Student: The target is a DUF2293 domain-containing protein from Rhizobiaceae: MQAEVEEFIRGEYPACPEFAVAYFASKICTVPKNWRNASVAEAVEVTMQNELRHQLTDYDQLMLLAVRRKEAQRRVQPKISAMIAGWKKRADLS

The starting nanobody, numbered sequentially along its chain, is: EVQLVESGGGLVQAGGSLRLSCVASGINANLLWPAWYRQPPGNERDWVATIFGGSPYYADSVKGRFTVSRDNAKNTLYLQMNSLEPEDTATYYCWDVQRRIWGQGTLVTVSS

Backbone model:
Amino acid sequence: MQAEVEEFIRGEYPACPEFAVAYFASKICTVPKNWRNASVAEAVEVTMQNELRHQLTDYDQLMLLAVRRKEAQRRVQPKISAMIAGWKKRADLS
Amino acid sequence: EVQLVESGGGLVQAGGSLRLSCVASGINANLLWPAWYRQPPGNERDWVATIFGGSPYYADSVKGRFTVSRDNAKNTLYLQMNSLEPEDTATYYCWDVQRRIWGQGTLVTVSS
Repeated sequence: MQAEVEEFIRGEYPACPEFAVAYFASKICTVPKNWRNASVAEAVEVTMQNELRHQLTDYDQLMLLAVRRKEAQRRVQPKISAMIAGWKKRADLS
Repeated sequence: EVQLVESGGGLVQAGGSLRLSCVASGINANLLWPAWYRQPPGNERDWVATIFGGSPYYADSVKGRFTVSRDNAKNTLYLQMNSLEPEDTATYYCWDVQRRIWGQGTLVTVSS
């Protein structure tokens, strides 16, 4: 259920913008993928990692330049991790 | 330092069209996850549209009337607004989701 996934993301990632919450929840709920053995938390983490890697880094360009997959992942992971970590922070609380 | 500057606002009659631009400037000013918001007079800022994953996404109130697009070579985000209605009157803001920065806004007034 998309609303359930959205509430999970809001709870775990309070600084994630609402349209991004809807985007990730929709991806989990509407794209065919076998989530049978994944918790909601695992599905959210995998989906965020994949979407951010392909959309917000030069990962796909590195792969086209024949950089090995593990090395390309290693180069872009800090940006992905920082962004996800930023969404977990309650930066607007005080 | 990256700055966002909106332009293209103005006065338009109901049923008319406007095209807004948001130019990102500064070192490494690429717009990976840009969004349009609008703030009607006396109200909060509301999301309008975004581009993510090469695909546009829209608030229900603007679907079919507004088109968001991007020119990556110019670091520019566009909003084509057609079939404008008086309730579309607002200051329109460009938002960079990744950097959490706003532009200064551009005022759109739709008269009946």

Tutor: The structures and binding effects are all computed rather than measured, so they may be mistaken.

Student: What does A35G do in the binder's CDR1?

Tutor: The starting design, our reference, has no reliable placement on the target, so A35 has no contacts to assign. The edit is predicted to diminish binding. The placement stays uncertain, leaving no structural explanation.

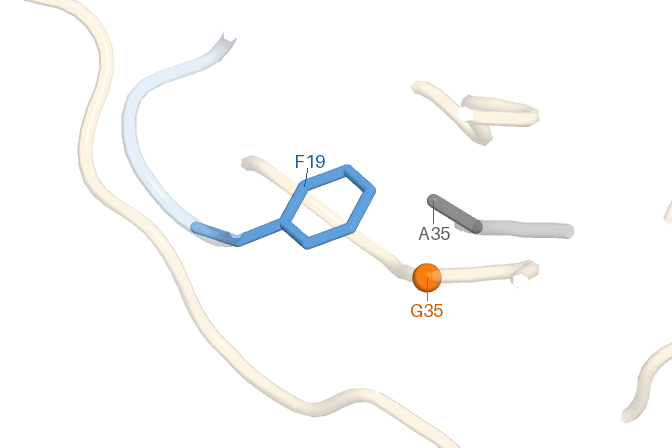
A35G near target F19, with the old side chain gray, the new one orange and target residues blue. Here and below, any dashes link polar atoms that lie close in one sampled model; only those that persist from model to model count as bonds in the text.

Student: And T50I, G53L and G54S in CDR2, where contacts are equally unknown?

Tutor: Together they are computed to be unfavorable, again without a settled pose. Replacing two glycines might restrict the loop, but that is a guess.

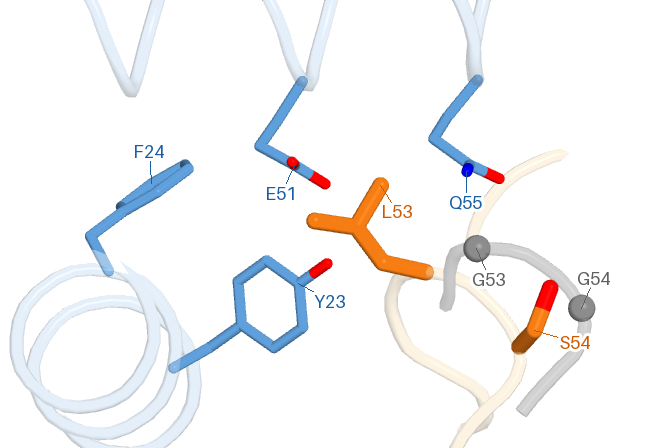
G53L and G54S with target Y23, F24, E51 and Q55.

Student: What about W33L with T50F, shrinking one unplaced side chain and enlarging another?

Tutor: That pair is expected to reduce affinity. No dependable binding position emerges to show which edit matters.

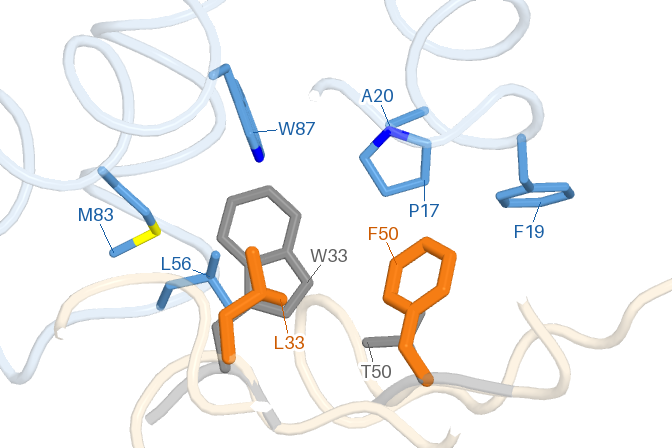
W33L and T50F with target F19, A20, L56 and W87, the old binder laid onto the new pose.

Student: Suppose we combine F52R and G53P in CDR2 with R100Y in CDR3?

Tutor: These residues have no established partners either. The combination is predicted to be harmful, and its pose is too uncertain to say why.

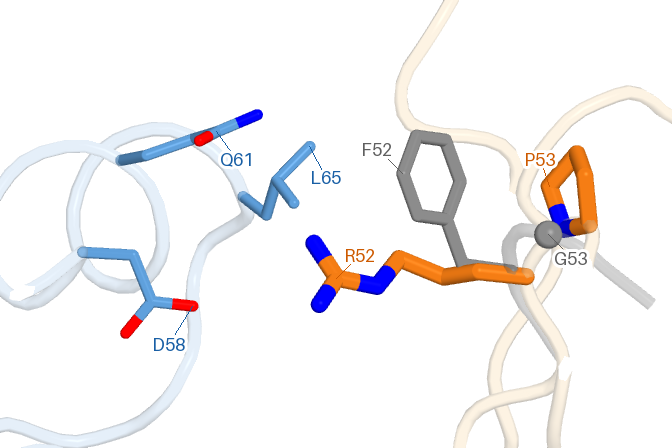
F52R and G53P with target D58, Q61 and L65, the old binder laid onto the new pose.

Student: How does G54R fare alone, putting a long, charged side chain on that unplaced CDR2 glycine?

Tutor: It is predicted to boost binding, and this design becomes the reference. A credible pose appears, with binder W33 and F52 against a largely hydrophobic helical surface. R54 itself only grazes target Q55, so its contacts don't explain the gain.

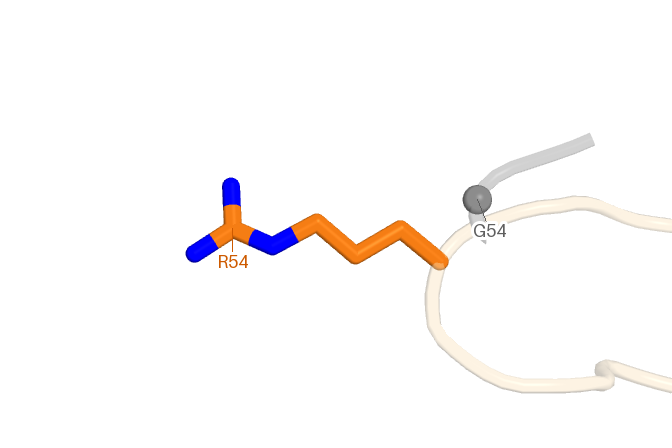
G54R, with no target residue close enough to be drawn.

Student: Next come P34A, R54G and R100N. What do the old residues touch?

Tutor: P34 has no lasting contact, R54 brushes Q55, and R100 rests on target G86, hydrogen-bonding to its backbone. Predicted affinity is essentially unchanged, and the reference stays. None of the new residues holds a contact, but binder W33 picks up target P17, and F52 and Y57 pick up target F19, perhaps offsetting the losses. Evidently a pose can form without R54.

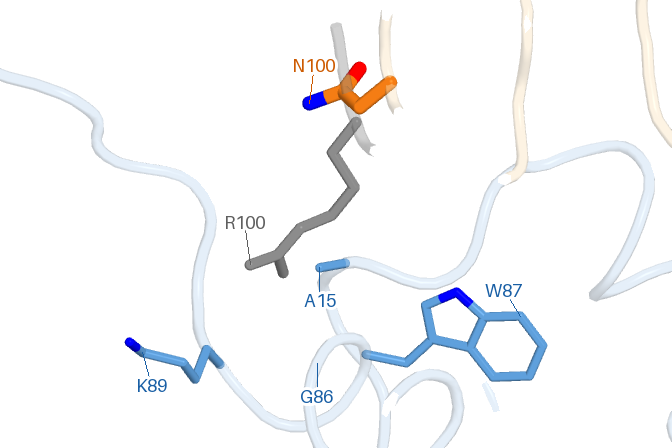
R100N with target A15, G86, W87 and K89.

Student: Binder T50 lies against target F19, G53 skims Q55 and L56, and Y57 leans on Y23. What happens with T50V, G53P and Y57R?

Tutor: The three are expected to reduce affinity, and the pose becomes unreliable. Proline may force an awkward turn in CDR2, though its effect isn't isolated.

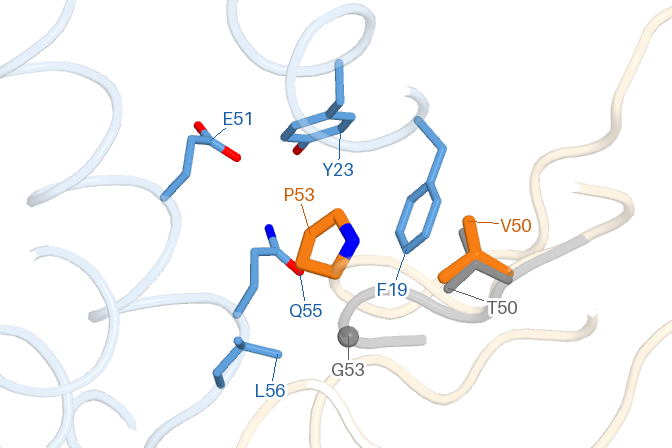
G53P and T50V with target F19, Y23, Q55 and L56, the variant laid onto the earlier design's pose.

Student: What of N28D, P34A and Y57F? Of those binder residues, only Y57 has a steady partner, target Y23.

Tutor: This design is computed to be unfavorable. The binder shifts: F57 meets F19, and R54 forms a salt bridge with target D60. Meanwhile binder L32, W33 and A35 lose target K79, L52 and F19, respectively. The lost CDR1 packing may outweigh the new bridge.

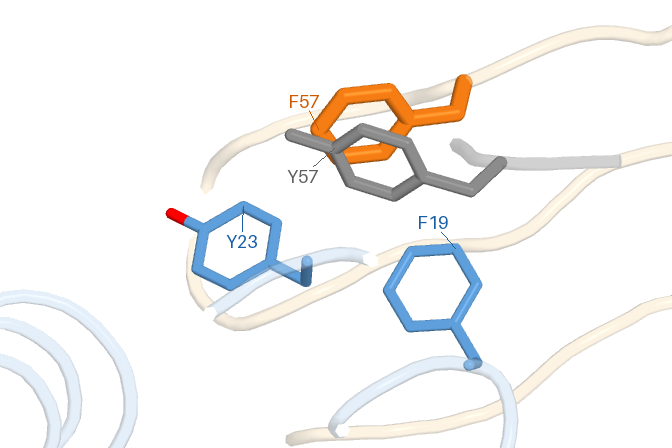
Y57F with target F19 and Y23.

Student: Now A35P, F52L and V97I. Where do those sit?

Tutor: Binder A35 touches target F19, and V97 in CDR3 touches P17 and F19. F52 nestles among target Y23, E51, L52, Q55 and L56. The edits are predicted to diminish binding sharply, and no trustworthy pose remains. Proline could distort the strand, while branched leucine may fit poorly where the flat ring lay.

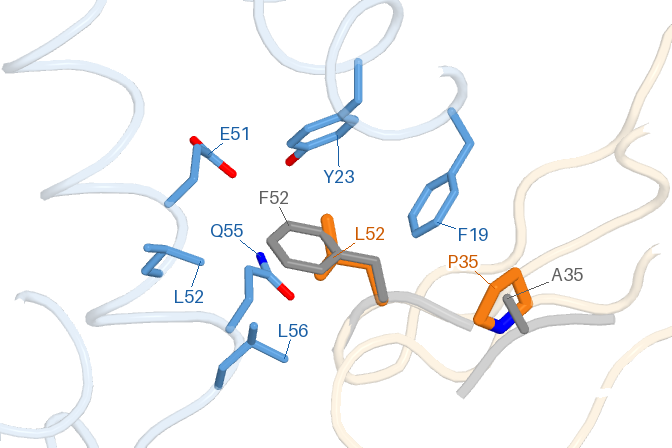
F52L and A35P with target F19, Y23, L52 and L56.

Student: Binder W33 contacts target F19, A20, F24, L52, L56 and W87, while Y57 meets Y23 and R100 bonds to G86. How do W33Y, Y57F and R100E compare?

Tutor: A large drop in affinity is expected, with the binder no longer clearly placed. Tyrosine is smaller than tryptophan and brings a hydroxyl into greasy surroundings, and glutamate cannot donate arginine's hydrogen bond. Either could contribute.

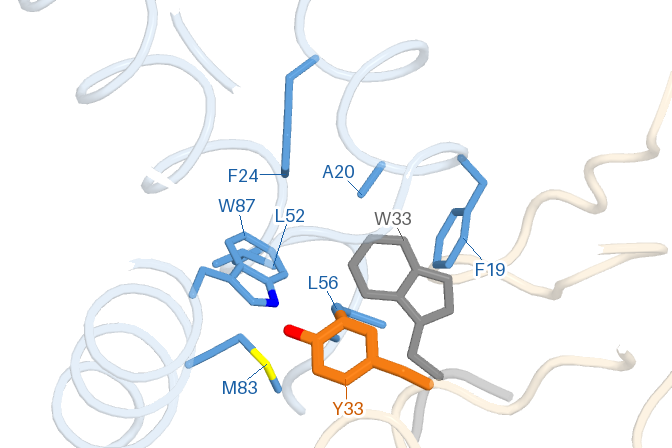
W33Y with target F19, A20, F24, L52, L56 and W87.

Student: Binder L32 packs against target K79, and G53 lies just within reach of Q55 and L56. What about L32E with G53S?

Tutor: The pair is predicted to be harmful. The pose loses definition, so no salt bridge to K79 can be claimed. Position 32 may prefer a nonpolar side chain, or position 53 may need glycine's flexibility.

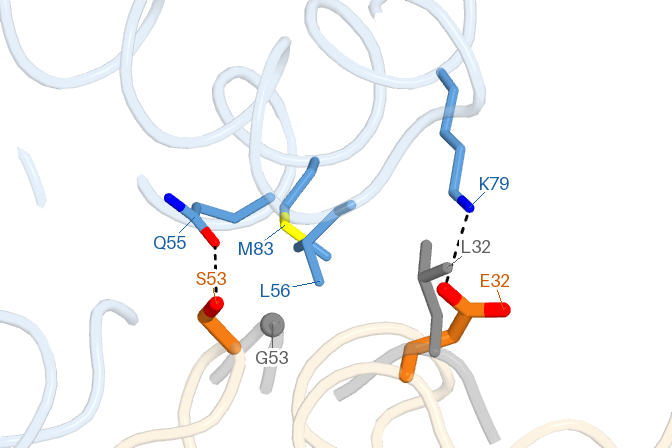
L32E and G53S with target Q55, L56, K79 and M83.

Student: And L32I with F52M, changing that K79 contact and the ring lying between target Y23 and L56?

Tutor: These are predicted to be harmless, with no clear gain, so we keep the reference. I32 reaches target L56, K79 and M83, and M52 retains all the ring's partners except L52. Flexible, hydrophobic methionine can plausibly mold itself to the same space.

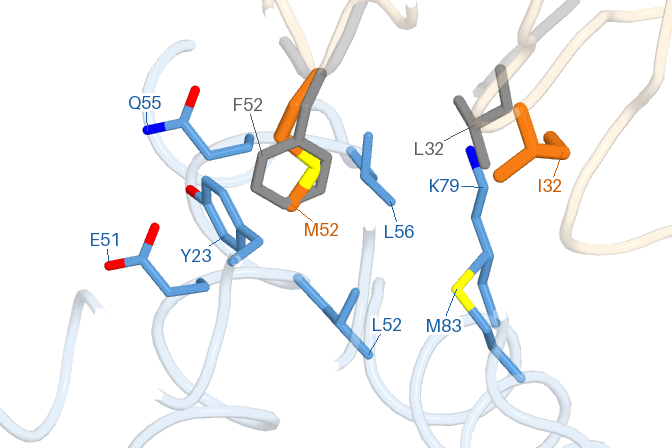
F52M and L32I with target Y23, Q55, L56, K79 and M83.

Student: Binder N30 has no regular partner, and Q98 rests on target M83. What do N30D and Q98E do?

Tutor: They are expected to enhance affinity, and both enter the reference. E98 keeps M83 and forms a salt bridge with target K79, whereas D30 only brushes Q55. Binder W95 also gains target P17 and F19, though L32 leaves K79. The charge pairing is the likeliest reason, but the edits aren't tested separately.

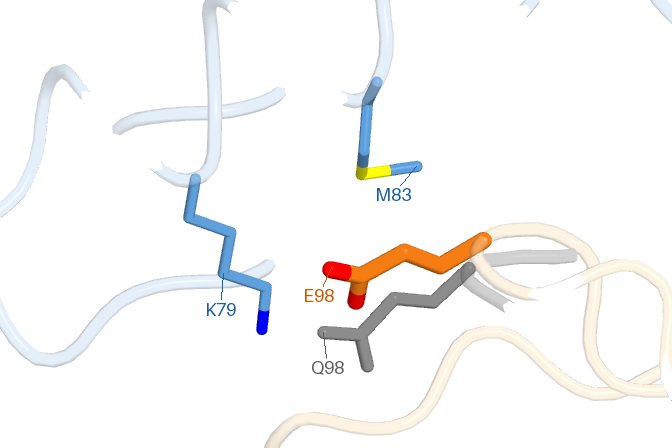
Q98E with target K79 and M83.

Student: What about T50N, S55I and P56T in CDR2? T50 touches target F19, and the other two make no consistent contact.

Tutor: That set is computed to be strongly unfavorable, leaving the placement in doubt. Altering neighbors 55 and 56, including a shape-setting proline, might reorganize the loop. The loss can't be assigned to one edit.

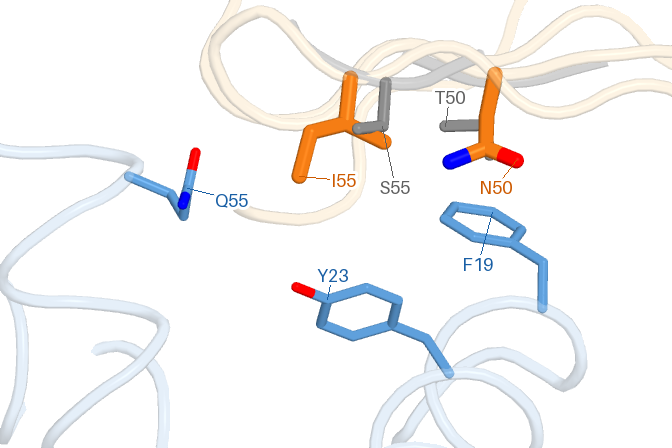
T50N and S55I with target F19, Y23 and Q55.

Student: Then A35T, F52Y and Y57R? Binder A35 is against target F19, F52 has its five partners, and Y57 is against Y23.

Tutor: Binding is predicted to diminish greatly, and no convincing pose survives. Threonine could crowd F19, and tyrosine's hydroxyl may not fit the snug site around position 52.

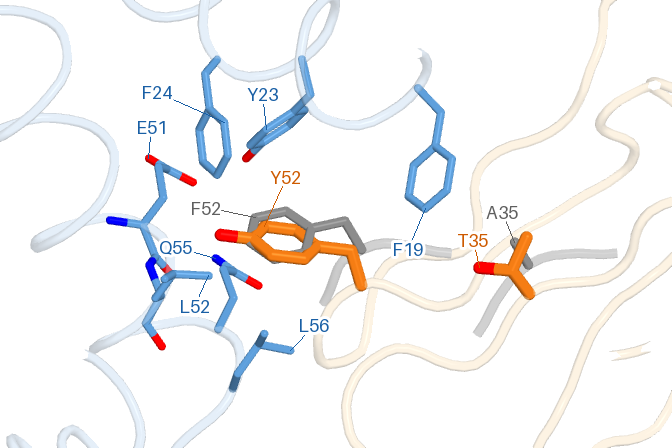
F52Y and A35T with target F19, Y23, F24, L52 and L56.

Student: What does S55I do by itself, given that this binder serine has no stable contact?

Tutor: It is expected to reduce affinity. I55 makes only glancing contact with target Y23 and Q55. Binder R99 is no longer near the like-charged target K79, which should help, so the contacts don't account for the loss. Perhaps a bulky, branched residue suits this turn poorly.

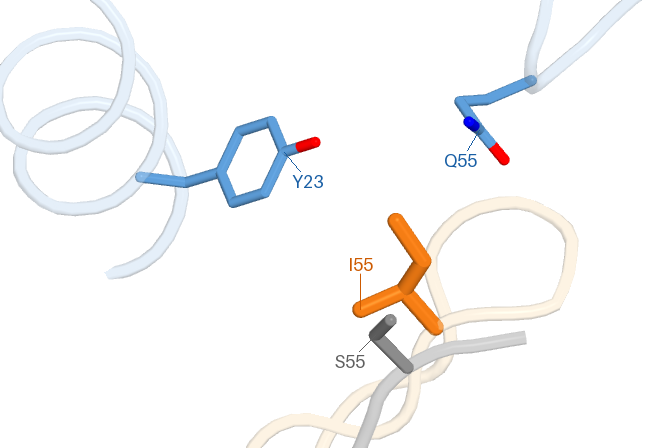
S55I with target Y23 and Q55.

Student: Consider P34A, T50N and Y57G. Binder P34 has no steady partner, T50 meets target F19, and Y57 meets Y23.

Tutor: This combination is predicted to boost binding, and all three edits join the reference. N50 still touches F19, while A34 and G57 hold no contacts. Binder L32 gains target L56, W33 trades L52 for M83, and R54 makes a backbone hydrogen bond to Q55. The loops may settle more comfortably. P34A and T50N both appeared in less favorable designs, so their companions seem to matter.

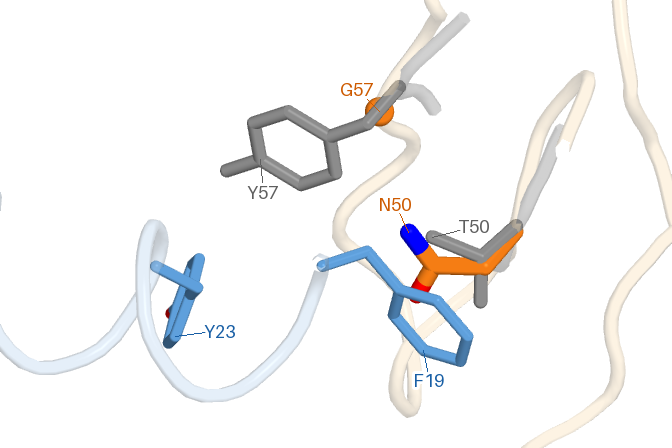
T50N and Y57G with target F19 and Y23.

Student: Binder N50 is on target F19, and F52 now reaches F24 as well as its earlier partners. How about N50L with F52Y?

Tutor: The pair is predicted to be very harmful, and the pose is no longer dependable. Both designs containing F52Y fare this way, which casts suspicion on the hydroxyl, although leucine might also crowd F19.

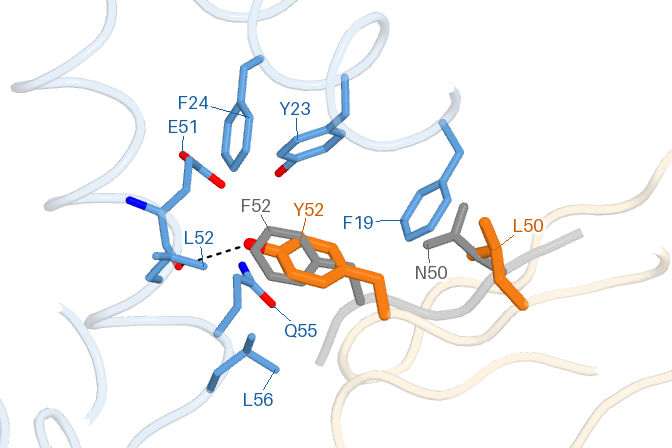
F52Y and N50L with target F19, Y23, F24, L52 and L56.

Student: And R100N alone, replacing the binder arginine that hydrogen-bonds to the backbone of target G86?

Tutor: It is computed to be unfavorable. N100 makes no lasting contact, and binder W33 loses target F24. Asparagine is probably too short to reach G86, a cost that other changes may have masked when it came with P34A and R54G.

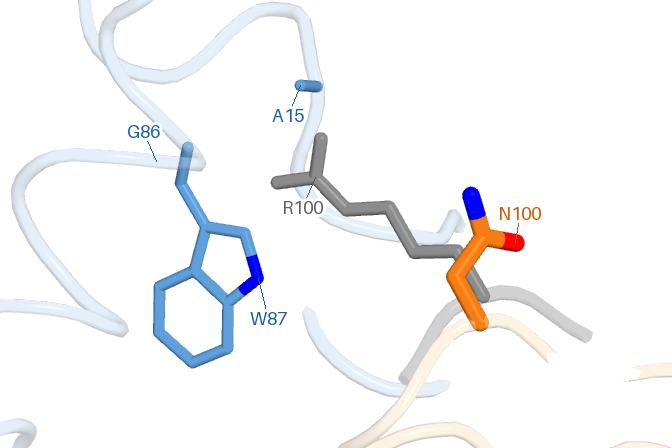
R100N with target A15, G86 and W87.

Student: Which design is best overall?

Tutor: The one carrying N30D, P34A, T50N, G54R, Y57G and Q98E. It is predicted to bind far better than the start, though its modelled interface is only moderately certain.

Its sequence is: EVQLVESGGGLVQAGGSLRLSCVASGINADLLWAAWYRQPPGNERDWVANIFGRSPGYADSVKGRFTVSRDNAKNTLYLQMNSLEPEDTATYYCWDVERRIWGQGTLVTVSS

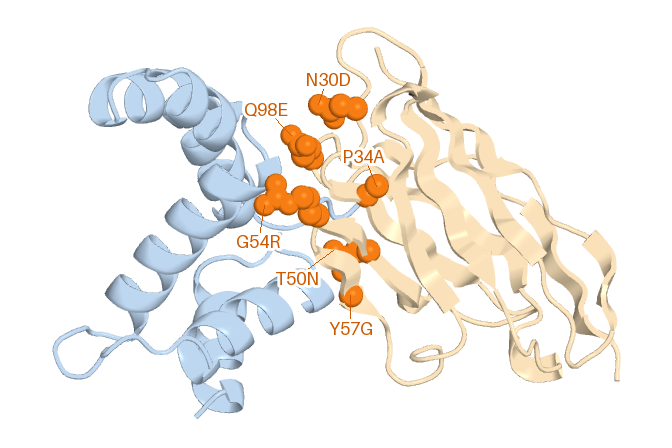
The final complex, with the target pale blue, the binder pale orange and side chains that differ from the start as orange spheres.

Student: So what does this target want from a binder?

Tutor: The predictions favor hydrophobic cover for its helices. Binder W33 spans target F19, A20, F24, L56, M83 and W87, and F52 fits among Y23, F24, E51, L52, Q55 and L56. Target F19 is surrounded by binder A35, N50, W95 and V97, plus framework Y37 and W47. That suggests tryptophan at 33, phenylalanine or perhaps methionine at 52, compact residues at 35 and 50, and a nonpolar one at 32, beside target L56.

Around that core, they favor glutamate at binder 98 to pair with target K79, and arginine at 100 to reach the G86 backbone. Arginine at 54 helps for less clear reasons, and 57 needs no aromatic ring.

They disfavor glycine at binder 35, isoleucine at 55 and asparagine at 100, each tested alone. Shrinking W33, putting tyrosine or leucine at 52, and replacing G53 also look best avoided, though that evidence comes only from combined edits.